The target was Doc toxin, the death on curing protein, from Luteococcus.

Target sequence, possibly a single domain: MSIVLDASMALAWCLDGSWDDGIAAVLRETAEDGALVTPLWHLEVCNAFLMAERRGRITRSQATQALAKLDGLPLEQLELDPDPSDLMQLARSHGLTAYDASYVWAASVTGCPLATRDERVRAAAVAEGIALLG

Starting binder: RRRRLSRRERRRNRRRDKRLAPRLRRLLESGRLSPAERQEATLLYYTLRGRVRNGGGDPFFQGIVRREAEEFLRRV

Co-folded model of the target and the binder:
């Protein structure tokens, strides 16, 4: 069974100085069974690496290496988009951005666990009865 | 701008990639890596394994990961 993966988990793989067991476990599950991402996931990840580079957290070479490693993982982009009114309701209910709400929505409609490091997204998942991984 | 690889060069690169993932796996299983090295090797291993299993992806990114993995293996 696949998992829904948000950008925060990919950033943890590439940018965190030390991993807890959850970060490592999600990588193993992604590699073994694949993971689902939203249409905006790649843009979010690219933007985060670009911002990290601009702030001097990583070099240009390190940003390119991070993207190259993520390209090797078996990720599948979801082909369906949420109804805008459903997305707005979910975001309002949990104090999320629309982007973060889209991951909660994706996990809900697929029935897949959600892999995220964002505490607000995790809290929303729990409230919605969505299983968490990581 | 990347020059196009010859057919012979692509075959050689595929063979090298197939050898790298098992070397990283064995190193991970050895218990000899520091926590930071284990983290780095884990991401490299699953990335390279994914490329071998799923048909490669972007050749530019494939080359970057291969070189990164080779450098890591030389260092440890």
């Amino acid at each position: 069974m696949s998992i829904v993966l948000d950008a925060s988990m990919a950033l943890a793989w590439c940018l965190d100085g030390s991993w807890d067991d959850g970060i490592a476990a999600v990588l193993r599950e992604t590699a073994e069974d694949g993971a689902l991402v939203t249409p905006l996931w790649h843009l979010e990840v690219c933007n985060a690496f670009l911002m990290a580079e601009r702030r001097g957290r990583i070099t240009r070479s390190q940003a390119t290496q991070a993207l190259a490693k993520l390209d090797g993982l078996p990720l599948e982009q979801l082909e369906l988009d949420p109804d805008p009114s459903d997305l707005m309701q979910l975001a309002r209910s949990h104090g999320l951005t629309a982007y973060d709400a889209s991951y909660v929505w994706a996990a809900s409609v697929t029935g897949c666990p959600l892999a995220t490091r964002d505490e607000r997204v995790r809290a929303a998942a729990v409230a919605e009865g969505i299983a968490l991984l990581g | 701008r990347r020059r196009r690889l010859s057919r012979r060069e692509r075959r050689r690169n595929r063979r090298r990639d197939k050898r790298l993932a098992p070397r990283l796996r064995r190193l991970l299983e050895s218990g000899r890596l520091s926590p930071a090295e284990r983290q780095e090797a884990t991401l490299l291993y699953y990335t390279l394994r994914g490329r071998v299993r799923n048909g490669g992806g972007d050749p530019f990114f494939q080359g970057i990961v291969r070189r990164e993995a080779e450098e890591f293996l030389r260092r440890v």

Every structure and every change in binding here was predicted by computation, and none was checked by measurement.

## Round 1: positions 43, 49, 51 and 61

We begin with four swaps in the binder: leucine 43 to methionine, arginine 49 to alanine, arginine 51 to lysine and phenylalanine 61 to lysine. The model expected binding to fall, so the starting design remained the baseline. Met43 kept leucine's partners, but the binder lost both arginines' salt bridges, to the target's Glu32 and Asp71, and a hydrogen bond to its Ala68 backbone. Those losses may have added up, though no single swap could be blamed.

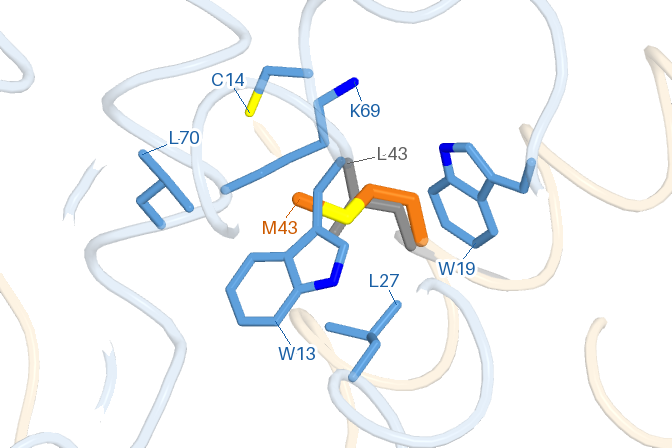
Leucine 43 to methionine near the target's Trp13, Trp19, Leu27 and Lys69, with the old side chain gray, the new one orange and target residues blue. Throughout, dashed lines are the polar contacts of just the one model drawn; the discussion ignores those that don't recur across predictions.

## Round 2: position 61

Phenylalanine 61 to leucine was expected to leave the complex about as strong, and was not kept. On the binder's third helix, the smaller leucine lost the target's Leu67 but still rested against Ala68 and Asp71. An aromatic ring seemed unnecessary there.

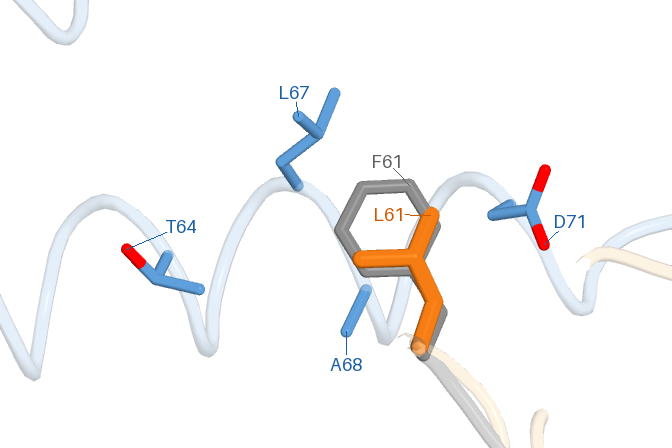
Phenylalanine 61 to leucine beside the target's Leu67, Ala68 and Asp71.

## Round 3: positions 42, 60, 65 and 68

What did threonine 42 to serine, phenylalanine 60 to methionine, valine 65 to leucine and glutamate 68 to isoleucine do to predicted binding? Essentially nothing, and the baseline stood. Ser42 only grazed the target's Trp19, and Ile68 gave up the salt bridge to its Lys69. The binder's Arg49 gained a hydrogen bond to the target's Ala31 backbone, perhaps compensating in part.

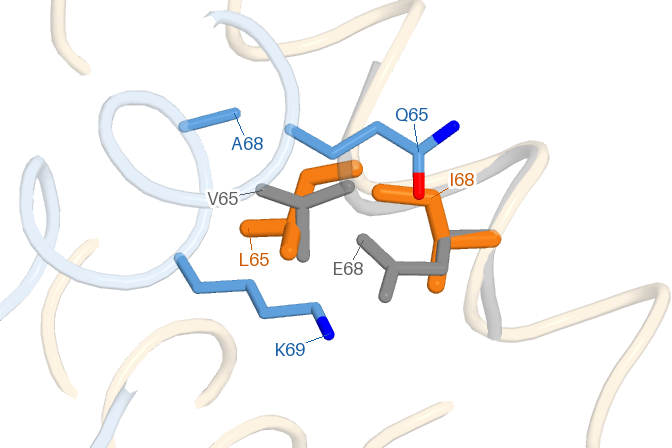
Glutamate 68 to isoleucine and valine 65 to leucine near the target's Gln65, Ala68 and Lys69.

## Round 4: position 51

With arginine 51 to valine, predicted affinity was maintained, and the baseline stayed. From the binder's second helix, arginine had reached the target's Ala68 backbone and Asp71, while valine merely brushed Gly72. Exposed salt bridges compete with water, which may be why this one proved dispensable.

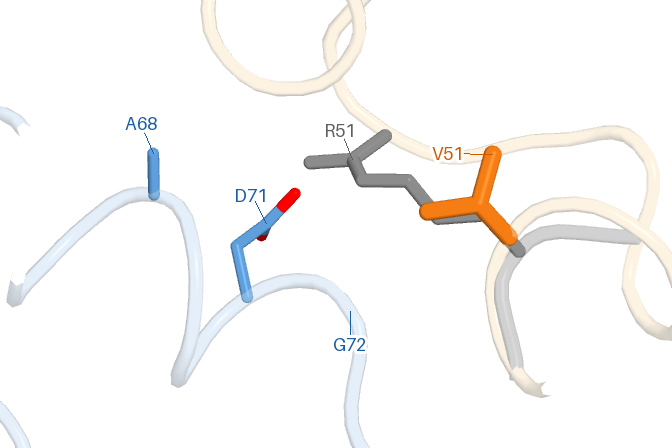
Arginine 51 to valine near the target's Ala68, Asp71 and Gly72.

## Round 5: positions 46, 47, 60 and 68

Tyrosine 46 to glutamate, threonine 47 to methionine, phenylalanine 60 to leucine and glutamate 68 to arginine were predicted to reduce affinity sharply, and were dropped. The model could not place this binder reliably, so we can reason only from the old contacts. Tyr46 had covered the target's Leu27, Arg28 and Ala31, a largely greasy surface ill suited to glutamate. Arginine at 68 would also have faced the like charge of the target's Lys69.

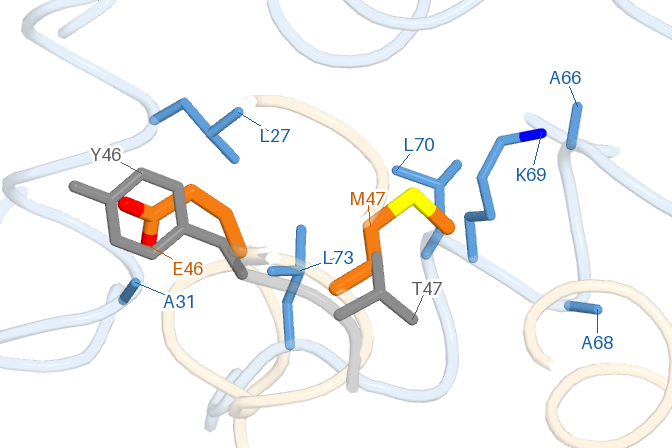
Tyrosine 46 to glutamate and threonine 47 to methionine, laid onto the earlier pose near the target's Leu27, Ala31 and Lys69.

## Round 6: position 50

For glycine 50 to alanine, the predicted direction of binding was upward, and this became the baseline. Glycine had hardly reached the target's Gly72, whereas alanine's methyl group settled against its Ala31. Nearby, the binder's Thr47 traded a hydrogen bond to the target's Lys69 backbone for contact with Leu73. The methyl probably filled a small gap, and alanine also favors a helix more than glycine does.

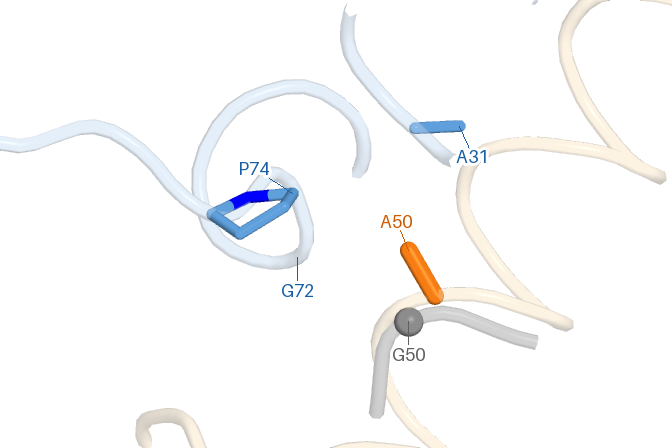
Glycine 50 to alanine among the target's Ala31, Gly72 and Pro74.

## Round 7: position 68

For glutamate 68 to glutamine, the model expected binding to fall, so glutamate stayed. Glutamine hydrogen-bonded to the target's Gln65 but lost both the packing and the salt bridge with Lys69. Charge may have mattered, but remember that isoleucine, which still touched that lysine, was tolerated among the swaps of round 3.

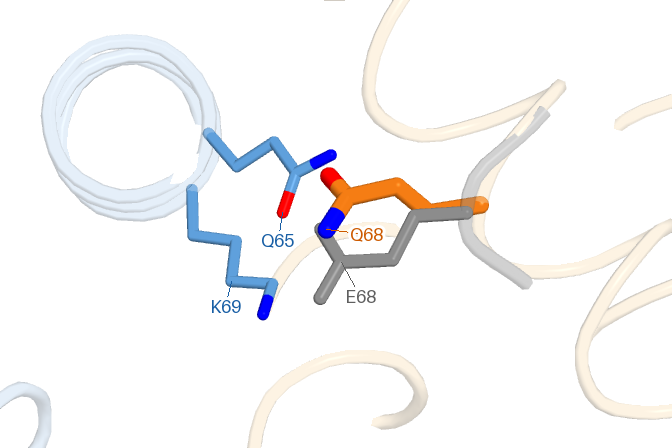
Glutamate 68 to glutamine beside the target's Gln65 and Lys69.

## Round 8: positions 39, 42, 50 and 64

Glutamine 39 to isoleucine, threonine 42 to valine, alanine 50 to glutamine and isoleucine 64 to asparagine were expected to weaken the complex greatly, and were discarded. No dependable arrangement emerged. Isoleucine could not have made Gln39's hydrogen bonds to the backbone of the target's Asp16 and Trp19, and glutamine may have crowded position 50. Either explanation is conjecture.

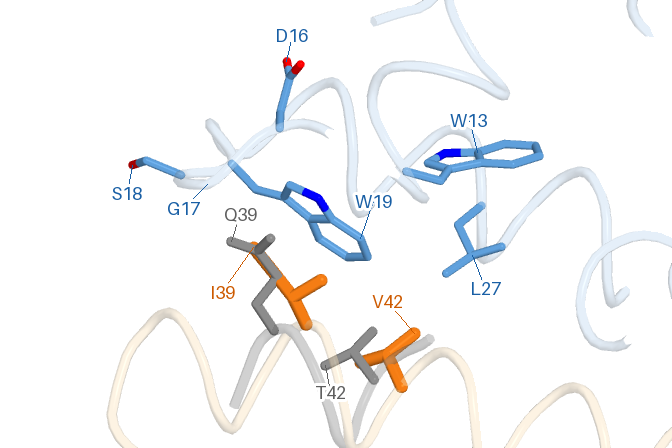
Glutamine 39 to isoleucine and threonine 42 to valine, laid onto the earlier pose near the target's Asp16, Ser18 and Trp19.

## Round 9: position 54

Asparagine 54 to histidine did essentially nothing to predicted binding, and the baseline held. Asparagine had skimmed the target's Gly72 and Pro74. Histidine lay against Pro74 and hydrogen-bonded to the backbone of Ala31 and Glu32. Notice that extra contacts did not guarantee a gain.

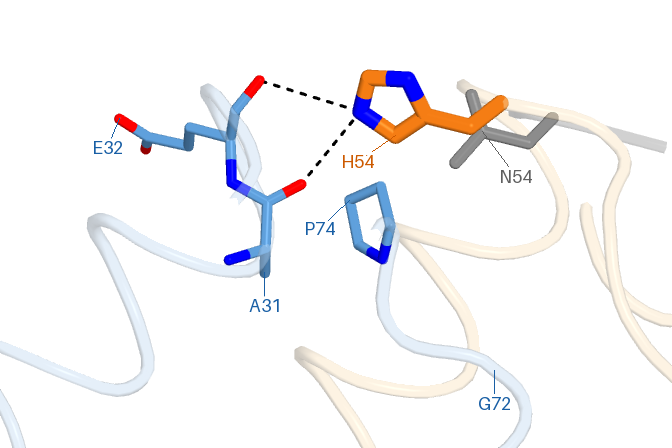
Asparagine 54 to histidine near the target's Ala31, Glu32 and Pro74.

## Round 10: positions 57, 61, 64 and 68

With glycine 57 to isoleucine, phenylalanine 61 to arginine, isoleucine 64 to methionine and glutamate 68 to lysine, predicted affinity decreased steeply, and the baseline stayed. The binder's placement was too uncertain to read new contacts. Lysine at 68 might have repelled the target's Lys69, and a branched residue in place of glycine might have strained the binder's loop.

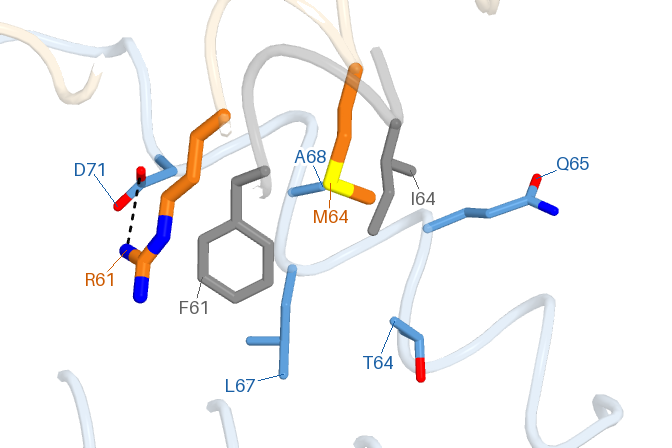
Phenylalanine 61 to arginine and isoleucine 64 to methionine near the target's Gln65, Ala68 and Asp71.

## Round 11: position 61

Phenylalanine 61 to lysine, compared with the baseline, was predicted to preserve affinity, and was not adopted. Lysine kept the contacts with the target's Ala68 and Asp71 and added a salt bridge to the latter. Its long carbon chain apparently stood in for the ring, while the charge brought no net benefit.

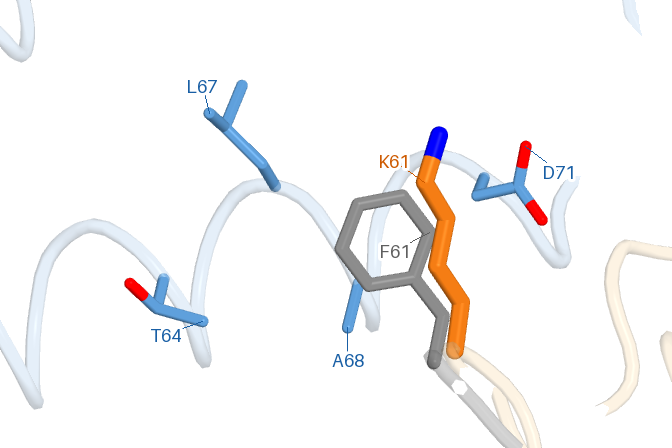
Phenylalanine 61 to lysine beside the target's Ala68 and Asp71.

## Round 12: position 61

For phenylalanine 61 to leucine, now alongside the binder's Ala50, predicted binding moved in neither direction, and the baseline remained. Leucine touched the target's Ala68 and Asp71 just as phenylalanine had. This position looked permissive.

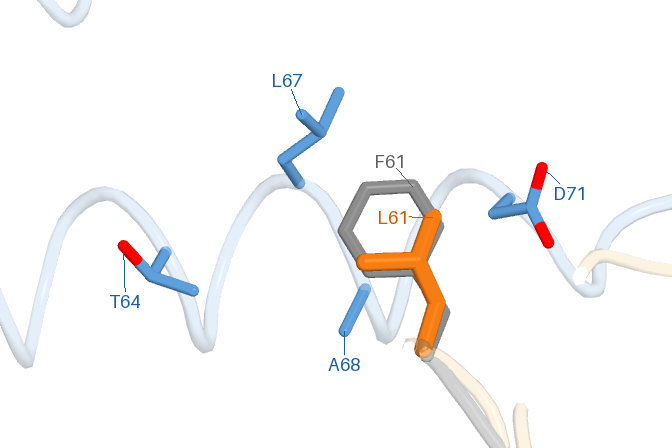
Phenylalanine 61 to leucine near the target's Thr64, Ala68 and Asp71.

## Round 13: positions 42, 51 and 65

For threonine 42 to glutamate, arginine 51 to isoleucine and valine 65 to tyrosine, the model expected binding to fall a long way, and none was kept. Ile51 lost the bonds to the target's Ala68 and Asp71, although valine had shed them harmlessly in round 4. That cast suspicion on the other swaps. Glu42 put a charge against the target's Trp19, which the binder's Leu43 stopped touching, and bulky Tyr65 scarcely met the target's Ala68 and Lys69, where valine had packed.

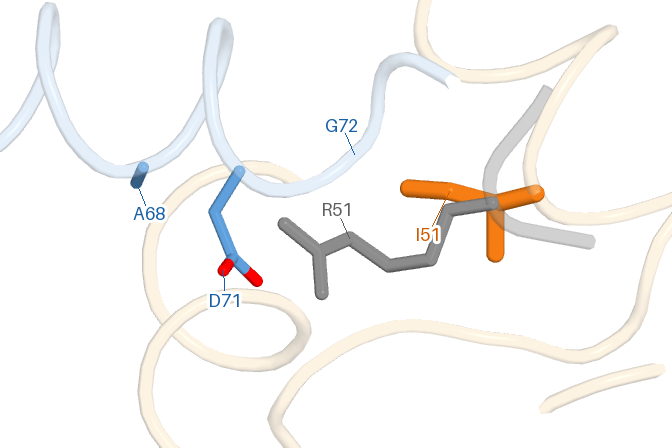
Arginine 51 to isoleucine near the target's Ala68, Asp71 and Gly72.

## Round 14: position 42

Threonine 42 to valine was expected to leave the complex much as it was, so threonine stayed. The two have similar shapes, and both leaned on the target's Trp19. The hydroxyl seemed unimportant, and this swap alone would not account for round 8.

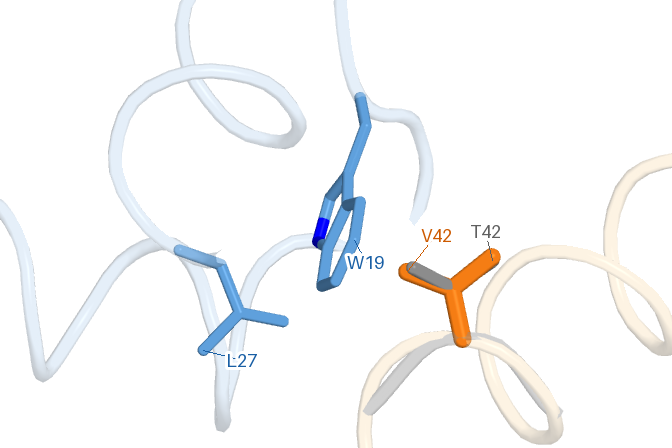
Threonine 42 to valine beside the target's Trp19 and Leu27.

## Round 15: positions 39, 43, 44 and 61

What glutamine 39 to aspartate, leucine 43 to lysine, leucine 44 to tyrosine and phenylalanine 61 to leucine did to predicted binding was reduce it severely. The baseline stood, and the variant yielded no trustworthy complex. Leu43 had sat among the target's Trp13, Cys14, Trp19, Leu27 and Lys69, a mostly hydrophobic pocket where burying a charge would probably be costly. Aspartate at 39 would also have lacked glutamine's hydrogen-bond donor.

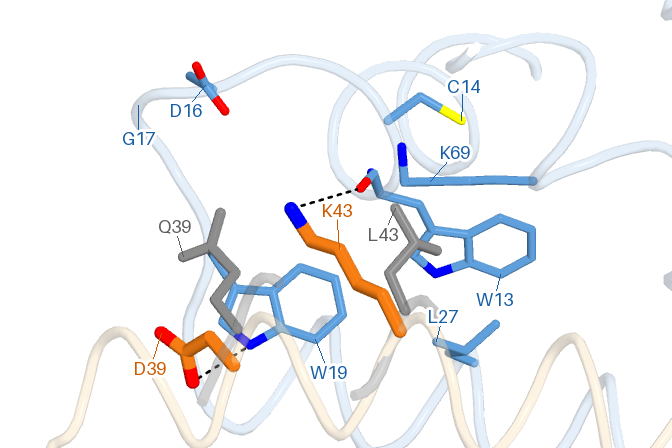
Leucine 43 to lysine and glutamine 39 to aspartate near the target's Trp13, Asp16, Trp19 and Leu27.

## Round 16: positions 43, 47 and 54

With leucine 43 to phenylalanine, threonine 47 to valine and asparagine 54 to histidine, predicted affinity increased, and all three entered the baseline. Phe43 occupied the same pocket with a larger ring, and Val47 added the target's Gly72 to its contacts with Lys69 and Leu73. His54 made the bonds we saw in round 9. The binder's Arg53 gained a salt bridge to the target's Asp33, while Arg51 lost its own to Asp71. Since histidine alone had been neutral, fuller hydrophobic packing was a plausible cause, but neither of the other swaps was tried alone.

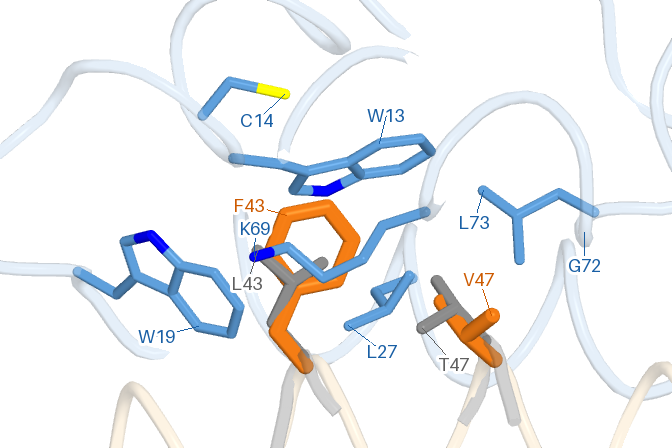
Leucine 43 to phenylalanine and threonine 47 to valine near the target's Trp13, Trp19, Leu27, Lys69 and Leu73.

## Round 17: positions 16, 22, 61 and 74

Arginine 16 to leucine, proline 22 to alanine, phenylalanine 61 to lysine and arginine 74 to alanine were predicted to enhance affinity, and all were carried forward. The contacts did not explain this. Lys61 touched the target's Ala68 and Asp71 as phenylalanine had, and the other three had no lasting contact before or after. Perhaps removing a proline steadied the binder's first helix.

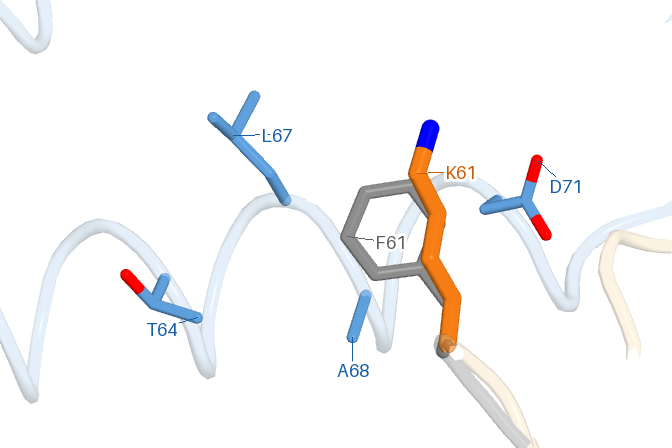
Phenylalanine 61 to lysine near the target's Leu67, Ala68 and Asp71.

## Round 18: positions 49, 50, 54 and 68

For arginine 49 to valine, alanine 50 to lysine, histidine 54 to aspartate and glutamate 68 to isoleucine, the predicted direction was steeply downward, and the baseline stayed. Salt bridges to the target's Glu32 and Asp33 vanished, as did His54's hydrogen bonds, and Lys50 touched the target's Pro74 instead of Ala31. Ile68 lost the target's Lys69, though the binder's Glu40 picked it up. Losing so much around the target's acidic patch probably hurt.

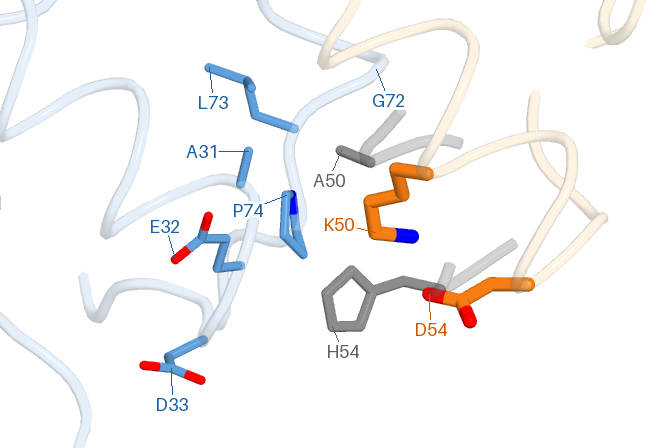
Alanine 50 to lysine and histidine 54 to aspartate near the target's Ala31, Glu32, Asp33 and Pro74.

The best design was therefore the one from round 17, which also carried the swaps from rounds 6 and 16. It was predicted to bind far better than the start, with a confidently modelled interface.

Final binder: RRRRLSRRERRRNRRLDKRLAARLRRLLESGRLSPAERQEATFLYYVLRARVRHGGGDPFKQGIVRREAEEFLARV

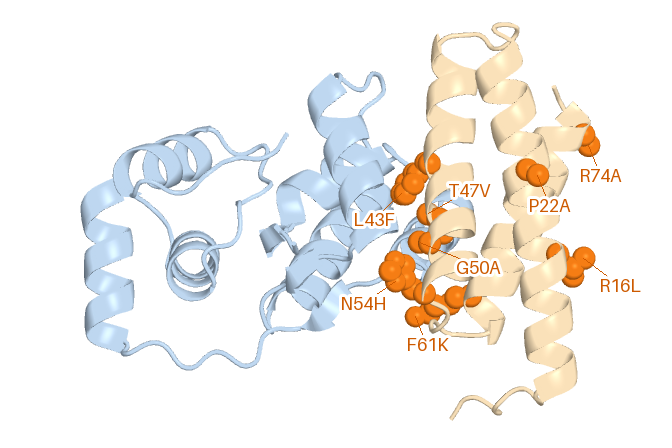
The whole final complex, with the target pale blue, the binder pale orange and side chains that differ from the start as orange spheres.

So what did this target want? The predictions favored a hydrophobic core on the binder's second helix: Phe43 in the pocket by the target's Trp13 and Trp19, Tyr46 over its Leu27, Val47 by its Leu73, and a small Ala50 against its Ala31. Threonine or valine suited position 42.

Around that core, the favored design had Gln39 bonding to the target's backbone, and Arg49, Arg53 and His54 meeting the target's stretch from Ala31 to Asp33. On the binder's third helix, Ile64 and Val65 covered the target's Ala68, and Glu68 paired with its Lys69. Binder positions 51 and 61 were forgiving.

The predictions argued against charges at binder positions 42, 43 and 46, long side chains at 50, tyrosine at 65, a positive charge at 68, and replacing Gln39. Those warnings all came from combined swaps, so treat them as likely hazards whose individual costs remain unknown.